Target: Sensory transduction regulator

Target sequence: MASPEIEDGPDGPPAGPGRALRPLTGELIAAVLRTRGYAVSVDPQGRLLGRWDDSLIWFLRMGAAGEILQVRTVATPTFPIEYVPTLHAFCNSWNHDRYWPKAFVHVDDDGRALVCGEVITDLERGVTPHQLDQLLDCGISTGCQLAAAVGQLAGGARP

Starting binder sequence: NKFEGYDELSLEIISKEYVELILRYGDEDVEEEFEEVVEAIEDYAEKNKDDKKKLEKAVRLLSRMLRIDYEVLSEKVKELLEEVISKYIEILKQ

Predicted structure:
Amino acid sequence: MASPEIEDGPDGPPAGPGRALRPLTGELIAAVLRTRGYAVSVDPQGRLLGRWDDSLIWFLRMGAAGEILQVRTVATPTFPIEYVPTLHAFCNSWNHDRYWPKAFVHVDDDGRALVCGEVITDLERGVTPHQLDQLLDCGISTGCQLAAAVGQLAGGARP
Amino acid sequence: NKFEGYDELSLEIISKEYVELILRYGDEDVEEEFEEVVEAIEDYAEKNKDDKKKLEKAVRLLSRMLRIDYEVLSEKVKELLEEVISKYIEILKQ
């Protein structure tokens, strides 16, 4: 492909599509994830997700205009509700030692406990595809690290 | 308490709202109301401590509120949440 350079006027737009600030959209997130070669799908609520060895990871937009990127990891192991204090201690230790993701315990409607992680980024001013690629990679990589640690914890805990 | 007497559905809605508010705006006023929500859930759990499903719901709501990390909630509030959750977990184990 030829390297198209857009001849800009005096107030010209930024060079190249990878450098232009764009609103955060589901379409942009999906495009960047697919460019990395990830298989992504959509859940029944229309939320974008992918599967990794020890987790499912959702790519969510929050805020009034959908301007907040939330990469949410849900580690695969589940625990009986009696483990909630142990899981909180695990999450507290993780959060003291690590900047990302922020780990927390989720208890579902069946009383089963799960460990989740979130990386939240306010993109009110927009994002370039390159910046979004880095944010998604960071969220996925750190989320996978959390999920692997939860897997080790679950190896010692049986339902 | 501002949320005293809230039913199960109302507590689920308001607890979710205050998790989002404190994550986005976490100031002293929001934290005070957050604590009032915790107290309302505790009152609900205490009134329903013989109903396993309602206690599990209360623990679920409290655990959602405890997901807030150290830099947003004071250590006192985190310790209170952990203590209340552990109390009802012990009841559920019976």
């Amino acid at each position: 492909m030829a390297s198209p350079e857009i001849e800009d006027g005096p107030d010209g737009p930024p060079a190249g599509p990878g450098r232009a600030l764009r609103p955060l959209t589901g379409e942009l997130i999906a495009a960047v994830l697919r460019t990395r070669g990830y298989a992504v799908s959509v859940d029944p609520q229309g939320r974008l997700l992918g599967r990794w060895d020890d987790s499912l990871i959702w790519f969510l937009r929050m805020g009034a205009a959908g301007e907040i990127l939330q990469v949410r990891t849900v580690a695969t192991p589940t625990f009986p509700i009696e483990y909630v204090p142990t899981l909180h201690a695990f999450c507290n230790s993780w959060n003291h030692d690590r900047y990302w993701p922020k780990a927390f315990v989720h208890v579902d409607d069946d009383g089963r406990a799960l460990v989740c992680g979130e990386v939240i980024t306010d993109l009110e001013r927009g994002v370039t595809p390159h910046q979004l690629d880095q944010l998604l990679d960071c969220g996925i990589s750190t989320g996978c690290q959390l999920a692997a640690a939860v897997g080790q914890l679950a190896g010692g805990a049986r339902p | 308490n501002k949320f005293e007497g809230y039913d199960e559905l109302s507590l689920e809605i308001i607890s979710k709202e205050y998790v989002e508010l404190i994550l986005r705006y976490g100031d002293e006023d929001v934290e005070e109301e957050f604590e009032e929500v915790v107290e309302a859930i505790e009152d609900y759990a205490e009134k329903n401590k013989d109903d396993k499903k309602k206690l599990e719901k209360a623990v679920r709501l409290l655990s959602r509120m405890l997901r807030i990390d150290y830099e947003v909630l004071s250590e006192k509030v985190k310790e209170l949440l952990e203590e209340v959750i552990s109390k009802y977990i012990e009841i559920l184990k019976q």

All structures and binding outcomes here were predicted by computation, and none was measured in an experiment.

## Design 1: R67M

Following R67M, the target was predicted to be bound less well than by the starting design. R67, on binder helix 3, had rested against target F104 and formed a salt bridge with target E118, though it also lay near the like charge of target R72. Methionine could not supply that bridge, which may explain why the binder was no longer placed reliably.

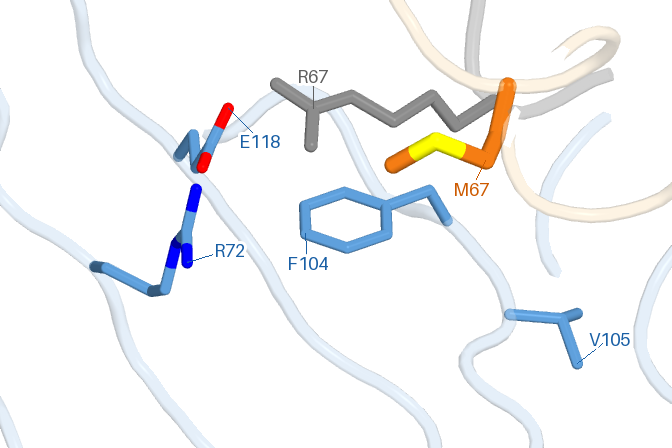
R67M near target R72, F104, V105 and E118, with the old side chain in gray, the new one in orange and target residues in blue. Only one of the repeated predictions is pictured each time, with dashes for its possible hydrogen bonds; only those that persist from model to model count as bonds in the text.

## Design 2: E56D

The edit was E56D, and the binder's modelled hold on the target loosened. E56 on binder helix 3 had leaned on target I81. Aspartate kept the charge but was a carbon shorter, perhaps too short for that contact, and the binding arrangement became uncertain.

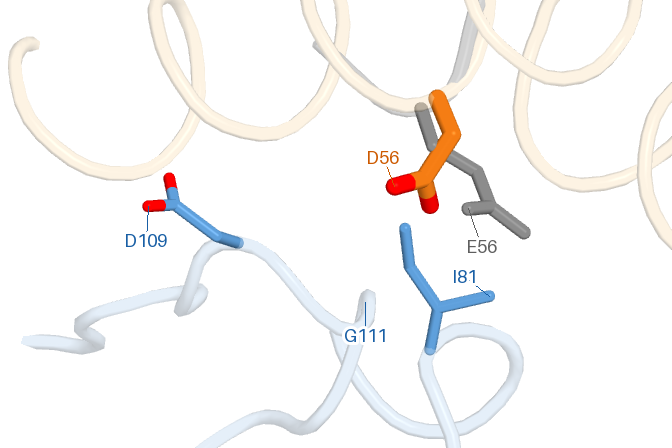
E56D laid onto the earlier design's pose, with target I81, D109 and G111.

## Design 3: R67K

Where R67K was made, predicted affinity slipped. Lysine retained the positive charge with which arginine had engaged target E118, yet no dependable complex emerged. Charge alone was apparently not enough at this position.

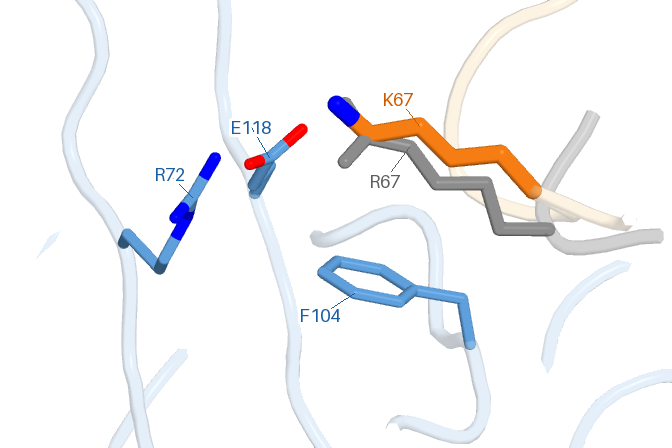
R67K with target R72, F104 and E118.

## Design 4: E75D

The E75D variant had lower computed affinity than the starting design. E75, on binder helix 4, had made no consistent contact with the target, and the aspartate version could not be positioned with confidence. The contacts did not explain this loss.

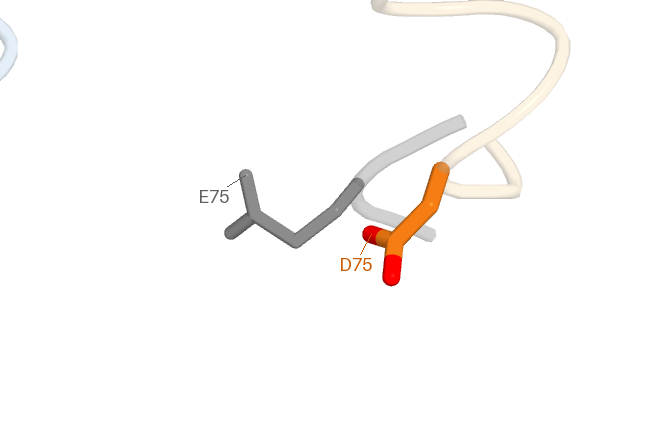
E75D, with no target residue close enough to be drawn.

## Design 5: I89L

After I89L, the target was expected to be bound less well. I89 on binder helix 4 had nestled against I81, E82 and P85 in a helical part of the target. Leucine left the binder's placement in doubt despite being the same size, suggesting that the branching of the side chain mattered.

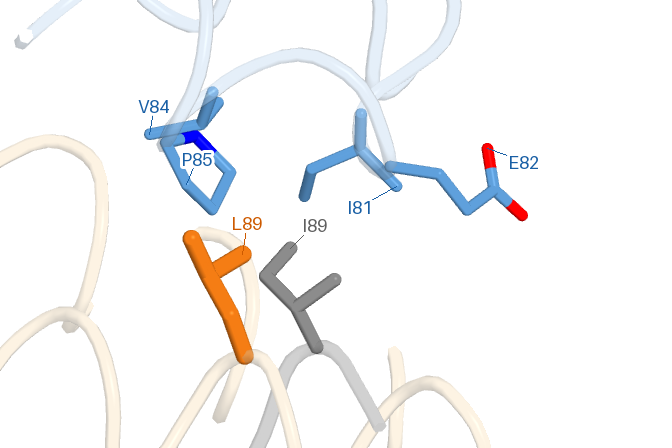
I89L with target I81, E82, V84 and P85.

## Design 6: I89G

The effect of I89G was a looser predicted hold. Glycine removed the side chain that had met target I81, E82 and P85, and may also have made the binder's helix less stable. No clear binding mode remained, and the starting design was still the best design so far.

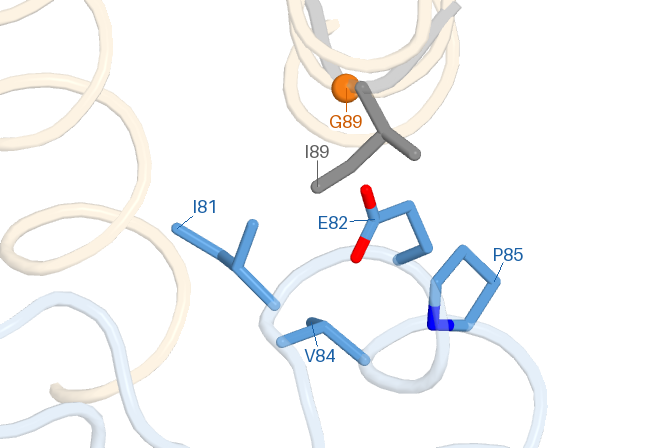
I89G laid onto the earlier design's pose, with target I81, E82, V84 and P85.

## Design 7: R67S

Where R67S was made, modelled affinity climbed. Serine gave up the salt bridge to target E118, but stayed against target F104 and hydrogen-bonded to the backbone of target V105. Nearby, binder S63 gained a hydrogen bond to target H88.

A small hydroxyl side chain probably suited this target strand because it could bond to the backbone at close range without bringing a positive charge near target R72. Neither methionine nor lysine had offered that combination. R67S was carried forward.

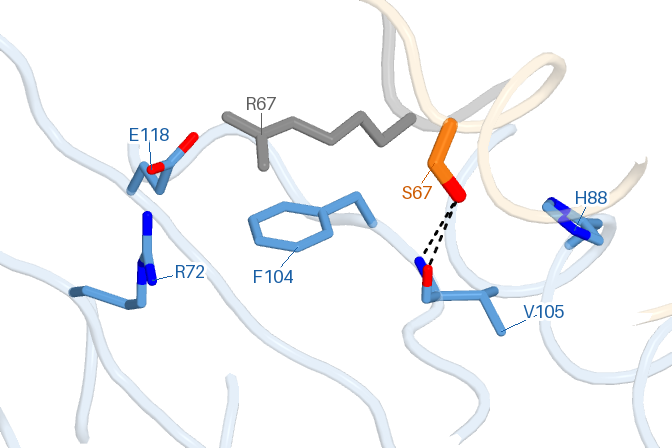
R67S with target R72, H88, F104, V105 and E118.

## Design 8: I85F

In the I85F variant, predicted affinity fell far below that of the best design so far. I85 on binder helix 4 had only grazed target V84, P85 and H88. Phenylalanine gave no trustworthy complex, possibly because its ring needed more room than the gap allowed.

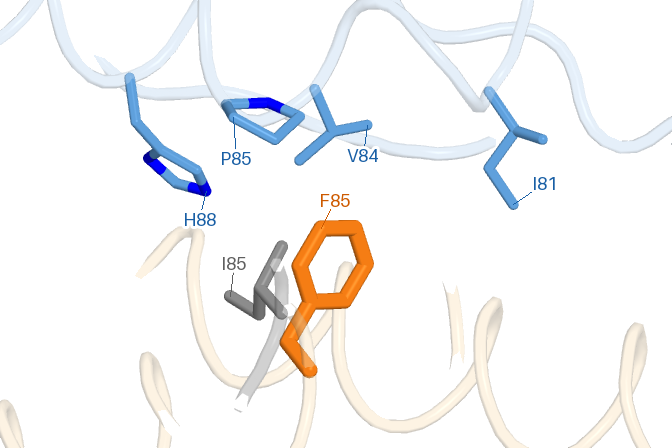
I85F with target I81, V84, P85 and H88.

## Design 9: S63H

Following S63H, the target was predicted to be bound far more weakly. S63 on binder helix 3 had hydrogen-bonded to target H88, whereas with histidine the binder had no well-defined position. The larger side chain may have held the two surfaces apart.

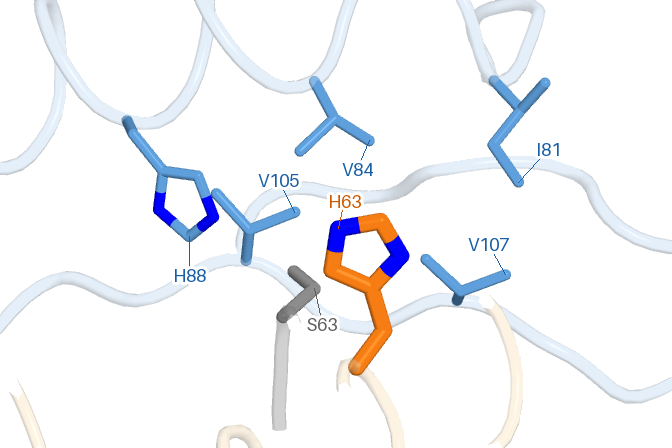
S63H with target I81, V84, H88, V105 and V107.

## Design 10: L66N

The edit was L66N, and the computed hold became much looser. L66 on binder helix 3 had lain against the ring of target H88. Polar asparagine was presumably a poor substitute for that nonpolar surface, and the complex could not be modelled reliably.

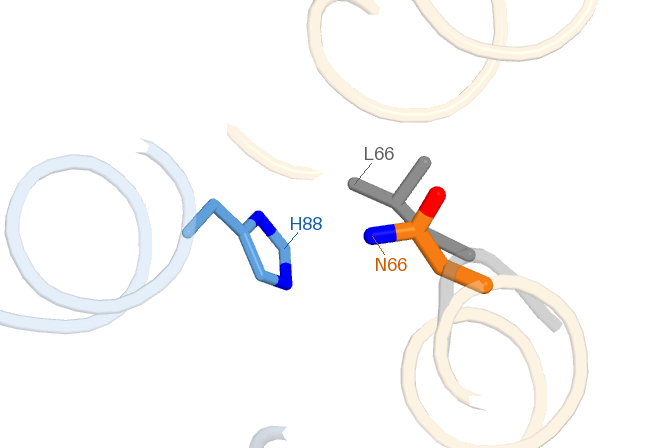
L66N with target H88.

## Design 11: V59M

Where V59M was made, expected affinity dropped steeply. V59 on binder helix 3 had fitted against target I81 and V84. Methionine was also hydrophobic, but its extra length may have crowded this patch, and the binder's orientation became unclear.

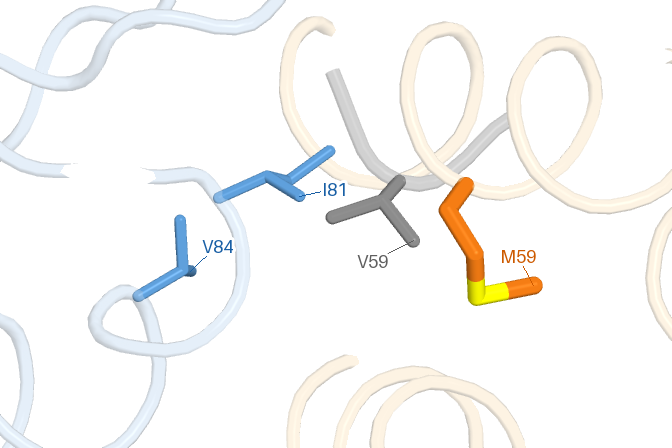
V59M with target I81 and V84.

## Design 12: L23E

The L23E variant had higher predicted affinity than the best design so far. L23 on binder helix 1 had lacked any lasting contact with the target, while glutamate formed a salt bridge with target K102. This pairing of opposite charges was the likely source of the gain. L23E was carried forward alongside R67S.

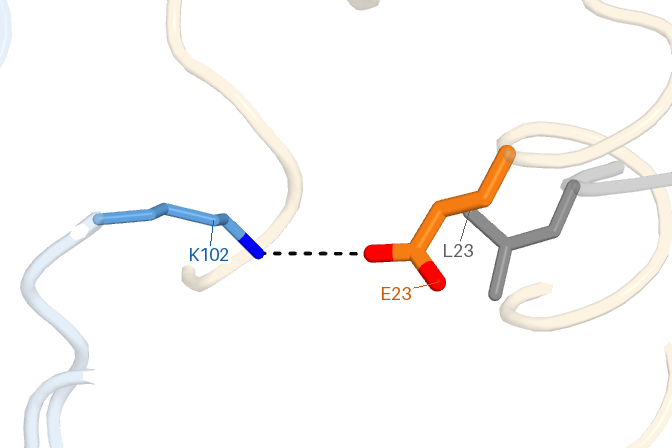
L23E with target K102.

## Design 13: I68V

Following I68V, the target was predicted to be bound about as well as by the best design so far. In this binder loop, isoleucine and valine both just brushed target K102, so the missing carbon seemed to matter little. The edit was not kept.

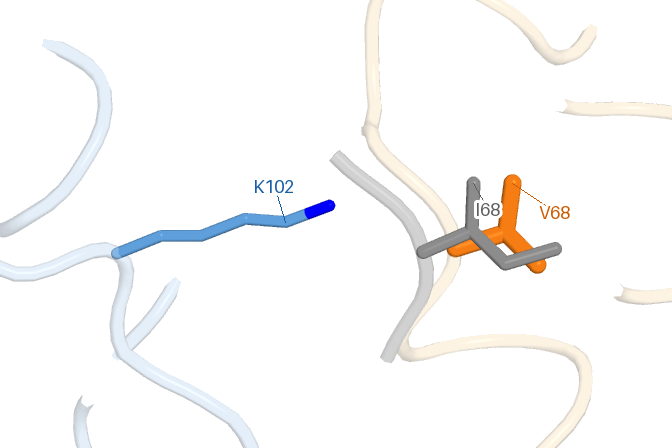
I68V with target K102.

## Design 14: K93G

With K93G, the modelled hold on the target was looser. K93 on binder helix 4 had rested against target E82, which glycine hardly reached. The cost may have come from reduced contact, from losing a positive charge near an acidic residue, or from a more flexible helix end.

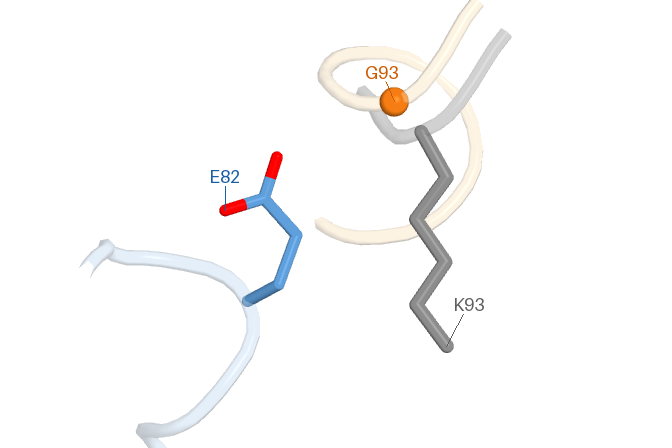
K93G with target E82.

## Design 15: L66F

Where L66F was made, computed affinity fell sharply. Binder L66 had sat against target H88, but phenylalanine produced no convincing bound arrangement. Together with L66N, this suggested that the position needed both nonpolar character and roughly the size and shape of leucine.

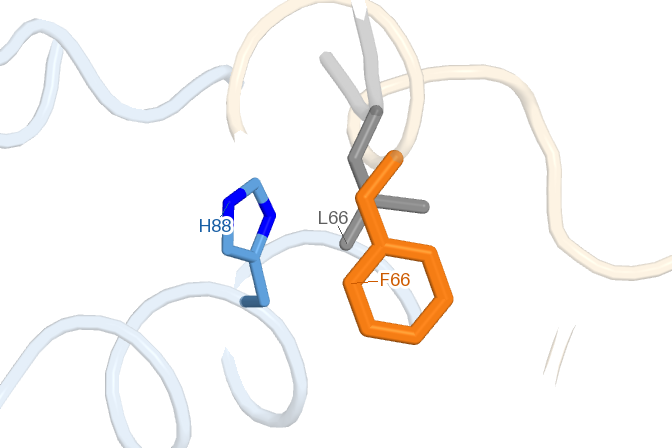
L66F with target H88.

## Design 16: E56I

For the E56I variant, predicted affinity increased over the best design so far. Glutamate had contacted target I81, whereas isoleucine settled against target G111. Along the same helix, binder R60 gained contact with target H106, and binder R64 met target F104 and formed a salt bridge with target E118. In exchange, binder V59 lost its contact with target I81, and binder S63 its hydrogen bond to target H88.

Unlike the short, charged aspartate tried earlier, isoleucine offered a nonpolar surface to lay over the glycine, and it may have shifted helix 3 toward the target's strands. E56I was carried forward.

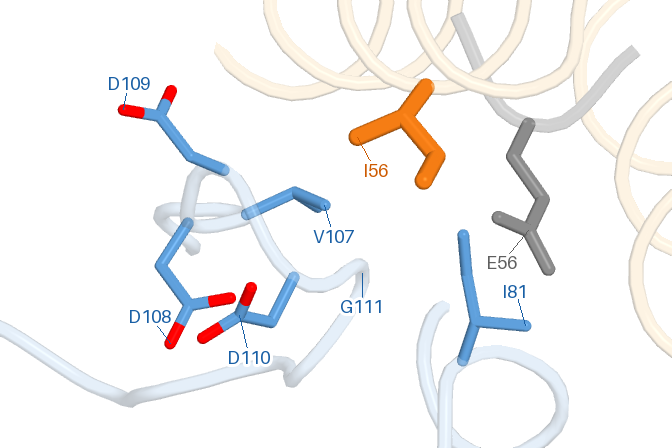
E56I with target I81, V107, D108, D109, D110 and G111.

## Design 17: S63Q

Following S63Q, the target was expected to be bound far less well than by the best design so far. Binder S63 had by then only skimmed target V84, H88, V105 and V107. Glutamine pressed against target H88 and V107 and hydrogen-bonded to the former, while binder S67 gained a backbone hydrogen bond to target K102.

However, binder R60 lost its contact with target H106, and binder R64 lost both target F104 and the salt bridge to target E118. As with histidine, added bulk at position 63 probably kept helix 3 from seating closely.

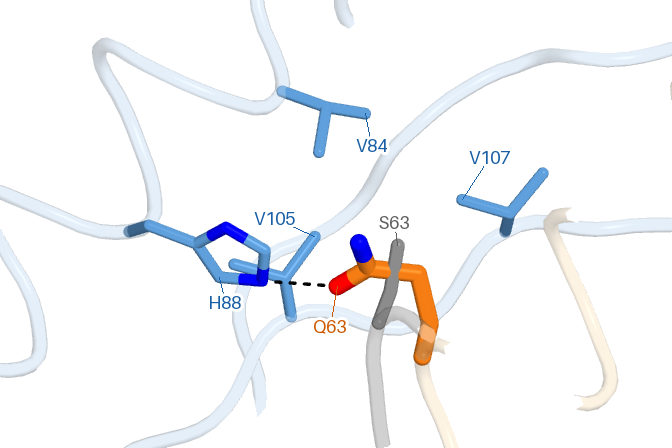
S63Q with target V84, H88, V105 and V107.

## Final design

The best design overall was design 16, carrying L23E+E56I+R67S. It was predicted to bind far better than the starting design, and its interface was modelled with confidence.

Final binder sequence: NKFEGYDELSLEIISKEYVELIERYGDEDVEEEFEEVVEAIEDYAEKNKDDKKKLIKAVRLLSRMLSIDYEVLSEKVKELLEEVISKYIEILKQ

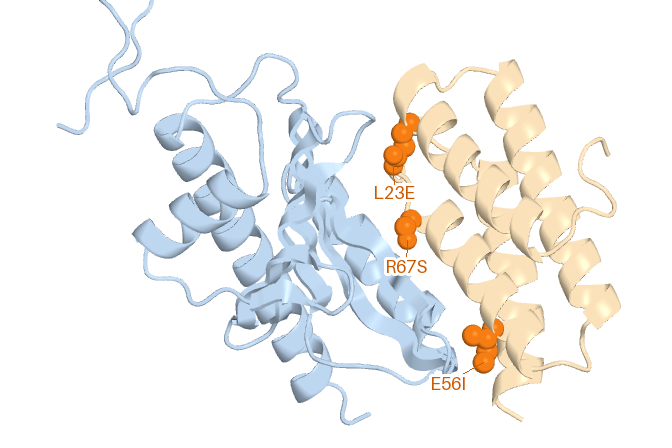
The whole final complex, with the target in pale blue, the binder in pale orange and the side chains of L23E+E56I+R67S as orange spheres.

## What the target wanted from a binder

Along the target's strands, the predictions favored a closely seated binder helix 3. Nonpolar I56 on the binder covered target G111, and its small, polar S67 met target F104 and bonded to the backbone of target V105. Binder arginines supplied reach and charge: R60 lay along target H106 and V107, hydrogen-bonded to the backbone of target V107 and D108, and paired with target D109, while R64 engaged target F104 and E118. Glutamate at binder position 23 was also favored, although its bridge to target K102 was not among the final design's main contacts.

Against the target's helices, the predictions favored medium-sized aliphatic side chains: binder L66 on target H88, and binder I89 on target I81, E82, V84 and P85. Binder Y70 and L92 also touched target N92 and I81, respectively, but were never varied.

The predictions most strongly disfavored extra bulk at binder positions 59, 63, 66 and 85, and polar asparagine at 66. They also went against glycine at 89 or 93, methionine or lysine at 67, and even the conservative edits E56D, E75D and I89L. Keeping binder position 63 small was favored even over a larger side chain that made new contacts of its own.